# Editing a nanobody against an Actinomycetes peptidase domain

The target is a Peptidase S24/S26A/S26B/S26C domain-containing protein from Actinomycetes.

Target sequence: MRFFAARVSGPSMVPTLRSGDLILARRTTSARPGDVVVARFRSRPDLLVVKRVVRAEAGGWWLVSDNGLTSDDSRAYGVADVVGRVIARYWPSPRSVMRHKGTGVTEP

Starting nanobody, numbered sequentially along the chain: QVQLVESGGGSVQAGGSLRLSCAASGVTDSIYLMGWFRQAPGKQREFVAAIVVENGSTYYADSVKGRFTITRDNAKNTMYLQMDSLKPEDTAVYYCNALVVSRTDNVYNYWGQGTQVTVSS

Modelled complex:
Amino acid sequence: MRFFAARVSGPSMVPTLRSGDLILARRTTSARPGDVVVARFRSRPDLLVVKRVVRAEAGGWWLVSDNGLTSDDSRAYGVADVVGRVIARYWPSPRSVMRHKGTGVTEP
Amino acid sequence: QVQLVESGGGSVQAGGSLRLSCAASGVTDSIYLMGWFRQAPGKQREFVAAIVVENGSTYYADSVKGRFTITRDNAKNTMYLQMDSLKPEDTAVYYCNALVVSRTDNVYNYWGQGTQVTVSS
């Protein structure tokens, strides 16, 4: 199972992703700065989240929300483990989910 | 390179049913999602339903949930949309889509040419 789909919940990735969006992620435990990932905070192992990678830290990843009005990310919960890298949004319309600017991410 | 051909569109009275098919051909082993979208005149194309190829999980727009069913025949690379309890508001051109991911994680969308569904009151 190289990929999985998920629904985005909550506003933390606005404007990149909105609550209810259907996304496709590549199953992986690794990431690069600027990737959008599906992950679990080590402090909240039953919570699956979608966030943007800032850096590697302590054998895991420091993540932030794209929505500047939220801080329900590593600022609150610390280091996370990546479950997958978000590569596309399929609903409301199919589009690539871009890595942070300057990374060379290909649009559909 | 993926080619998609829709079929099964037509005219039906409200409350009726239609079954759409989308046959995929070409290099189909990298298709990870397939779905149906529709576009009514003067409106933007909107999502209807999707199926994850690998595990068969399905997703529906709220407006069609409980009335439409998406399925896929893996052996034939064919996706279906069973549309029951049709309403005039379902009138649109229906497009199938296949989402392909390359080995380098480039994302490509392939679209069919569309099939017309017309629901009269």

All structures and outcomes here are computed rather than measured, and real binding may differ.

## Trial 1

In the binder's CDR1, Y32 hydrogen-bonds to target R2 and rests against target R2 and F3, while S30 makes no steady contact. Do S30D and Y32Q make a better, worse or equivalent binder?

Result: A far better predicted binder, which becomes the incumbent, the design that further edits build on. Q32 keeps target F3, and binder E54 gains a salt bridge to target R2, perhaps freed by the tyrosine's departure.

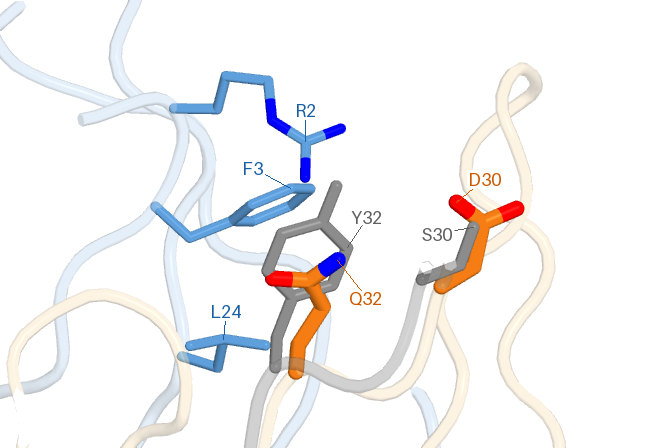
Y32Q and S30D with target R2, F3 and L24, showing old side chains in gray, new in orange and target residues in blue. These views use one predicted model apiece and draw its polar contacts as dashes; the text goes by what most predictions agree on, which may be fewer bonds.

## Trial 2

Binder G35 makes a backbone hydrogen bond to target Y90. In CDR3, S102 grazes target R26, and D105 salt-bridges target R26 and R85. Does the G35S/S102A/D105L variant lose affinity?

Result: Yes, predicted affinity falls sharply. No reliable complex emerges, possibly because leucine cannot pair with the arginines.

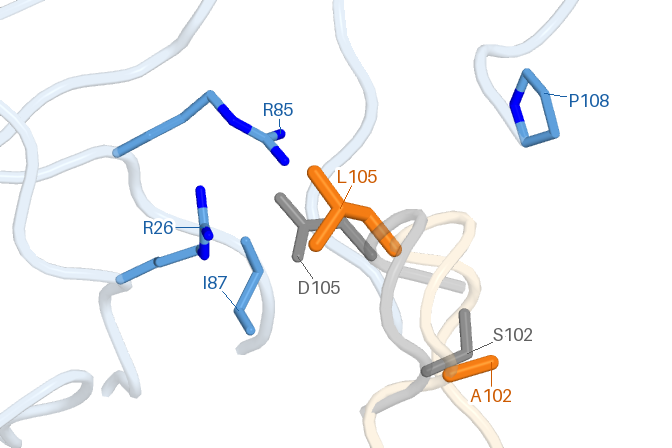
D105L and S102A with target R26, R85 and I87.

## Trial 3

Binder L33 lies against target L24 and Y90, while CDR3's A98 has no steady contact. Is binding enhanced by L33D with A98K?

Result: No, predicted binding is greatly diminished. The binder's placement becomes uncertain, and burying aspartate against a hydrophobic patch is a plausible cause.

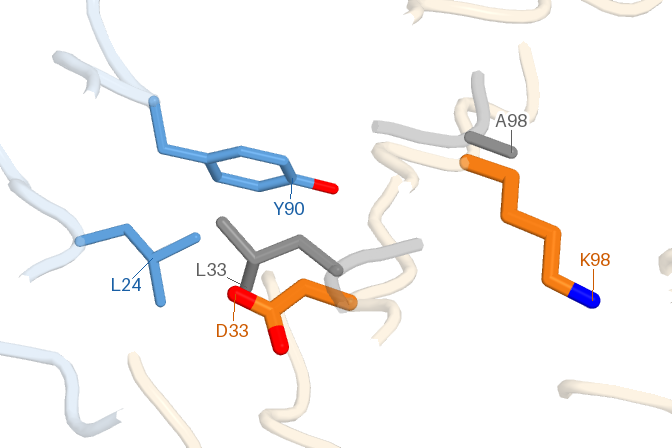
L33D and A98K with target L24 and Y90.

## Trial 4

G35H enlarges the glycine bonded to target Y90, and D105R reverses the charge facing target R26 and R85. What is the verdict: tighter, looser or the same?

Result: Much looser in the prediction, with no dependable pose. Repulsion among arginines may contribute.

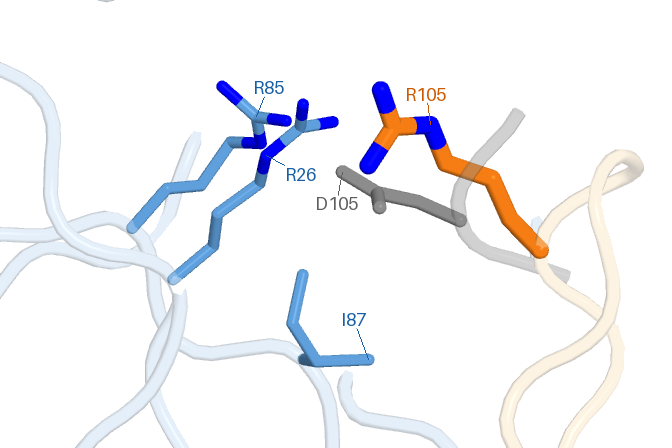
D105R with target R26, R85 and I87.

## Trial 5

Binder G35 bonds to target Y90, CDR2's Y59 touches target A5 and L22, and CDR3's L99 touches target A88 and Y90. Should we worry that G35I, Y59V and L99M might harm binding?

Result: Yes, binding is predicted to worsen. I35 touches target Y90 and M99 adds target P94, but V59 scarcely reaches its partners. Binder F37 loses target Y90, suggesting a disturbed fit around that ring.

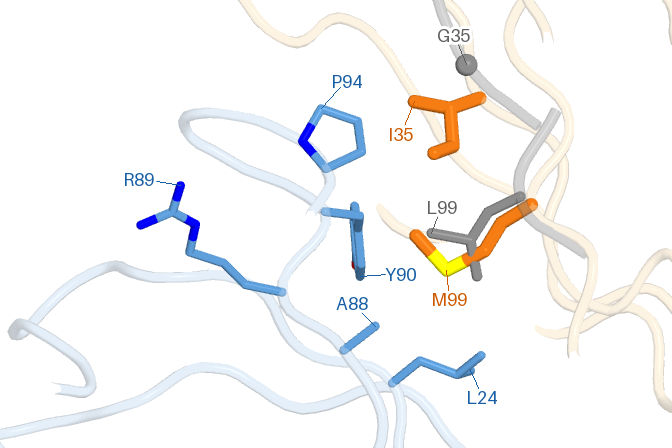
L99M and G35I with target A88, Y90 and P94.

## Trial 6

CDR2's A50 sits against target Y90, and CDR3's V101 against target F3 and I87. Evaluate A50T with V101F: better, worse or equivalent?

Result: A far worse predicted binder. No convincing complex forms, perhaps because one or both larger side chains crowd the interface.

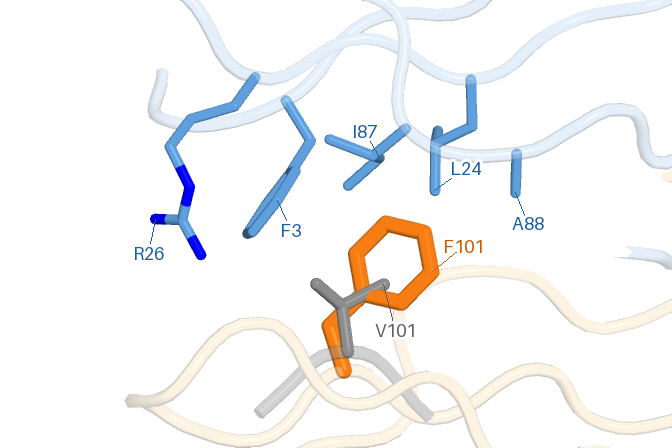
V101F with target F3, L24 and I87.

## Trial 7

G35S adds a side chain beside target Y90, and Y59F removes the hydroxyl from the ring touching target A5 and L22. Does this variant lose affinity?

Result: Yes, a large loss is predicted. F59 keeps both partners, whereas S35 and binder F37 lose target Y90, making serine the likelier cause.

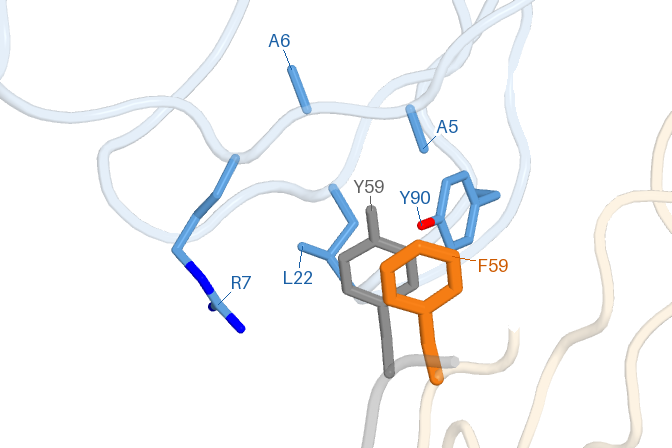
Y59F with target A5, L22 and Y90.

## Trial 8

Binder L33 contacts target L24 and Y90, while CDR2's V52 only brushes target A5. Do L33I and V52I enhance binding?

Result: Yes, predicted binding is enhanced, and both edits join the incumbent. I33 keeps the same partners, and I52 settles against target A5. Better hydrophobic filling may outweigh binder N97's lost backbone bond to target Y90.

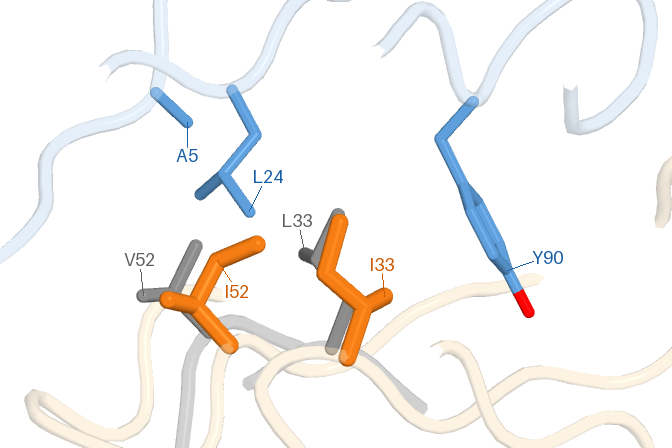
L33I and V52I with target A5, L24 and Y90.

## Trial 9

I33L restores leucine beside target L24 and Y90, and D105S removes the charge paired with target R26 and R85. Is binding tighter, looser or the same?

Result: Much looser, as modelled. L33 misses target L24, and S105 hydrogen-bonds to both arginines, probably a poor substitute for salt bridges.

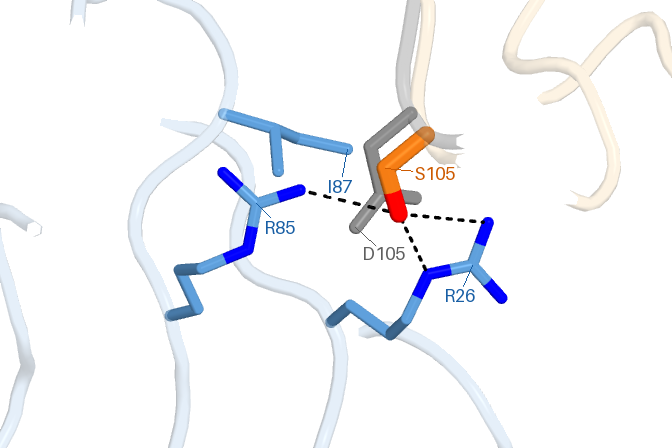
D105S with target R26, R85 and I87.

## Trial 10

CDR2's E54 salt-bridges target R2 and hydrogen-bonds to the backbone of target R2 and F3. Binder V101 touches target F3 and I87. Is the E54I/V101W variant better, worse or equivalent?

Result: Far worse in predicted binding, without a trustworthy pose. Isoleucine cannot make glutamate's polar bonds, and tryptophan may be too bulky.

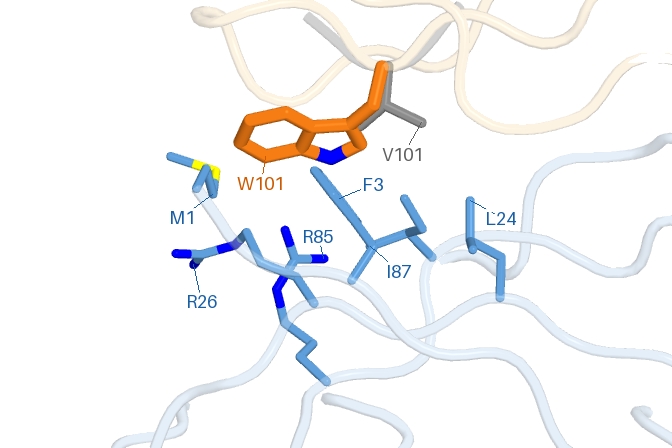
V101W with target F3, L24 and I87.

## Trial 11

CDR2's N55 touches target M1. In CDR3, S102 grazes target R26 and N109 rests on target P94. Evaluate N55D, S102T and N109T: better, worse or equivalent?

Result: A better predicted binder, so the incumbent takes all three. D55 and T109 keep their partners, while T102 gains a backbone hydrogen bond to target R26. That bond may help, though no edit is tested alone.

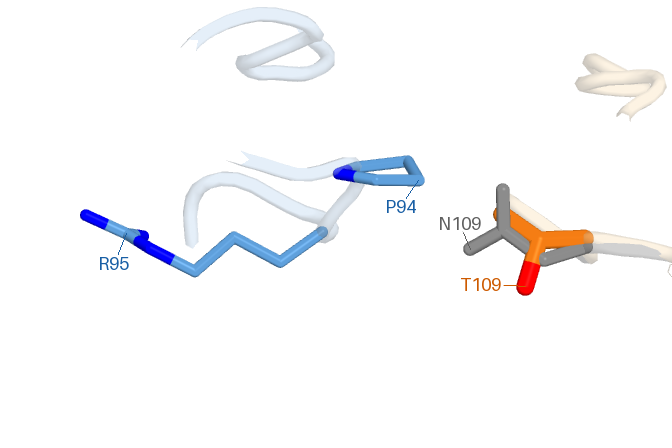
N109T with target P94 and R95.

## Trial 12

Binder Q32 touches target F3, and binder Y59 covers target A5 and L22. Does the Q32W/Y59S variant lose affinity?

Result: Yes, computed affinity drops steeply. W32 adds target L24, but S59 only skims target R7 and L22, suggesting that the lost ring matters.

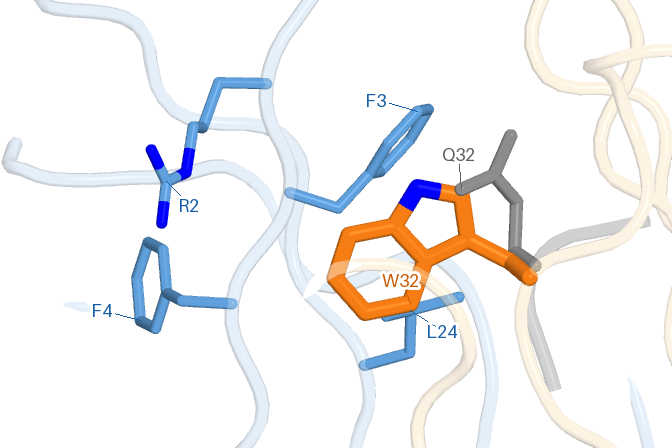
Q32W with target F3 and L24.

## Trial 13

In CDR3, N97 hydrogen-bonds to target Y90 through backbone and side chain, and V107 touches target I87, A88 and S96. Is binding enhanced by N97H with V107A?

Result: No, predicted binding is diminished. H97 reaches target P94 but loses the backbone bond, and A107 hardly meets its partners. Either loss could be responsible.

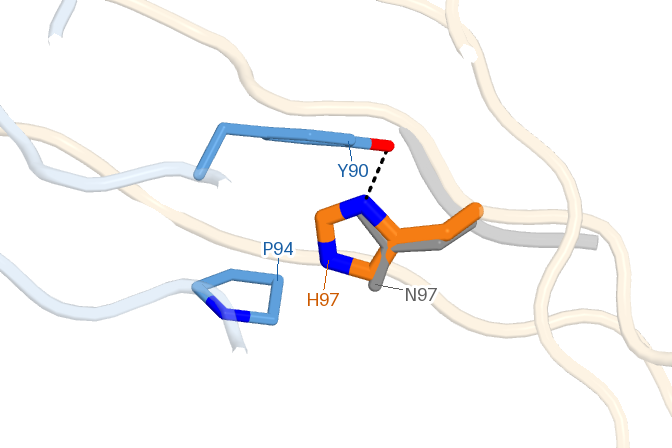
N97H with target Y90 and P94.

## Trial 14

In CDR1, I33 presses on target L24 and Y90, while M34 grazes that tyrosine. Give a verdict on I33K with M34L: tighter, looser or the same?

Result: Much looser binding is expected, and no reliable pose appears. As with aspartate, a charge at binder position 33 probably suits the hydrophobic patch poorly.

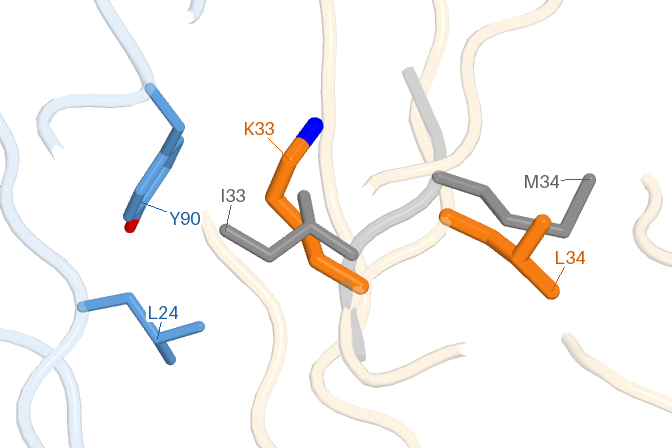
I33K and M34L with target L24 and Y90.

## Trial 15

I33W enlarges the residue on target L24 and Y90, and E54M replaces the acid holding target M1, R2 and F3. Is there reason to fear for binding?

Result: Yes, it is predicted to worsen greatly. W33 trades target L24 for L22, and M54 merely brushes target M1. Losing glutamate's polar bonds probably contributes.

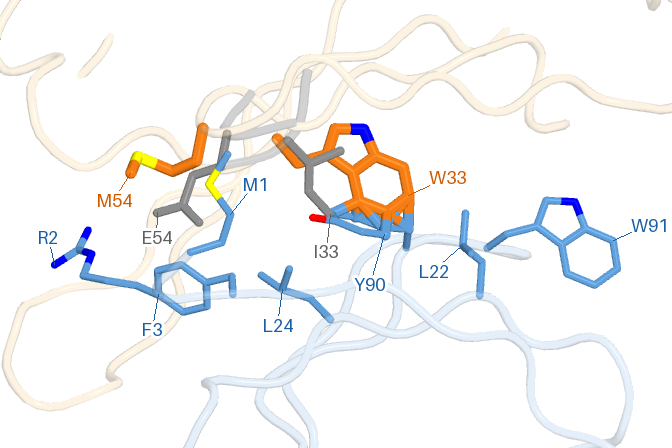
E54M and I33W with target M1, R2, F3, L22, L24 and Y90.

## Trial 16

Binder N97 hydrogen-bonds to target Y90, and binder D105 pairs with target R26 and R85. Do N97F and D105Q make a better, worse or equivalent binder?

Result: A far worse predicted binder. Q105 hydrogen-bonds to target R85 but forms no salt bridges. F97 touches target P94 instead of Y90, which binder G35, F37 and F47 also lose, so two anchors appear weakened.

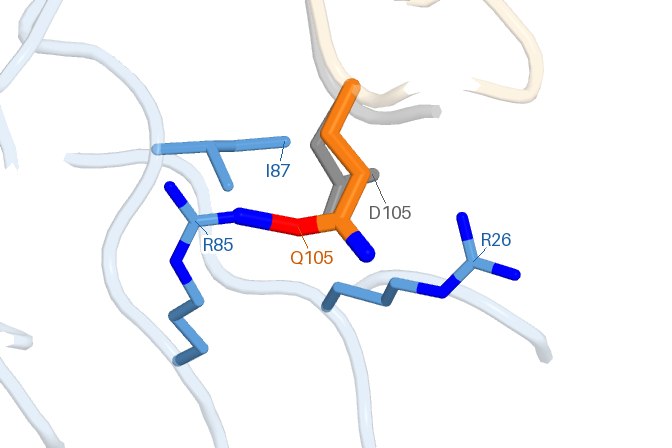
D105Q with target R26, R85 and I87.

## Trial 17

Binder I33 contacts target L24 and Y90, and binder V107 contacts target I87, A88 and S96. Does the I33M/V107P variant lose affinity?

Result: Yes, predicted affinity falls. Both new residues keep their partners, but binder T102 loses its bond to target R26, and binder E54 its packing against target F3. Proline may subtly reshape CDR3.

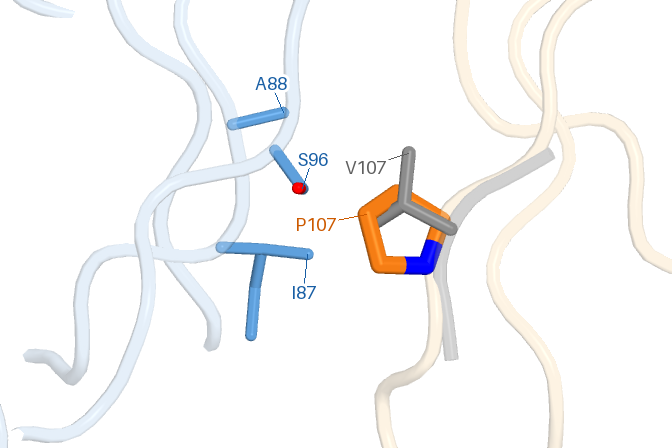
V107P with target I87, A88 and S96.

## Trial 18

Binder N97 bonds to target Y90, while binder A98 and R103 lightly touch target Y90 and R26, respectively. Do N97K, A98V and R103K enhance binding?

Result: No, predicted binding is greatly diminished. K97 still bonds to target Y90, but binder F37, F47 and L99 lose target P94, Y90 and A88, respectively. Lysine or valine may unsettle this cluster.

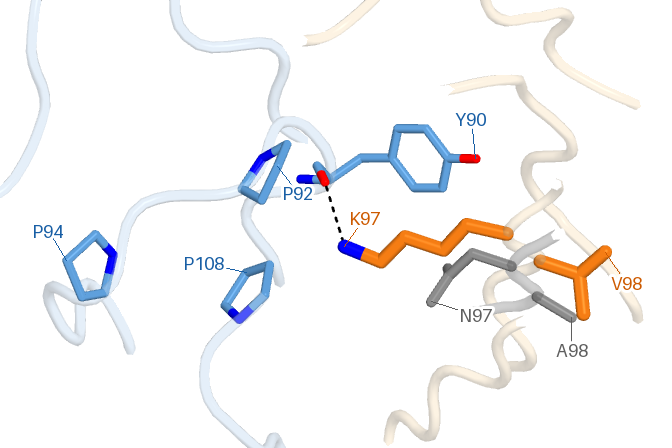
N97K and A98V with target Y90, P92 and P94.

## What this target wants

The best design is the incumbent from trial 11, predicted to bind far better than the start. It carries S30D, Y32Q, L33I, V52I, N55D, S102T and N109T.

Final sequence: QVQLVESGGGSVQAGGSLRLSCAASGVTDDIQIMGWFRQAPGKQREFVAAIIVEDGSTYYADSVKGRFTITRDNAKNTMYLQMDSLKPEDTAVYYCNALVVTRTDNVYTYWGQGTQVTVSS

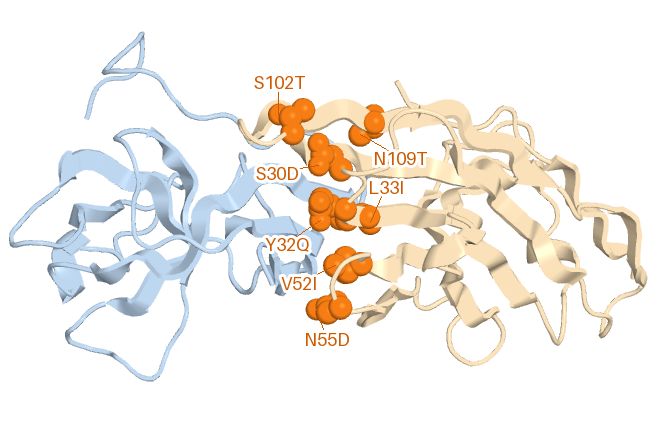
The final complex, with the target pale blue, the binder pale orange and side chains that differ from the start as orange spheres.

Because edits always come in groups, preferences at single positions are inferences. The predictions favor a snug seat for target Y90, built from binder I33, G35, F37, F47, A50, N97 and L99. Glycine suits position 35, asparagine 97, and a medium-sized hydrophobic side chain 33.

They also favor two acidic anchors: binder E54 for target R2, and binder D105 for target R26 and R85. Hydrophobic contacts complete the interface, with binder I52 and the Y59 ring against target A5, and compact binder valines at 101 and 107 against target I87.

On the binder, the predictions argue against removing either acid, adding a side chain at 35, placing a charge or large ring at 33, shrinking 59, or enlarging 97 or 101.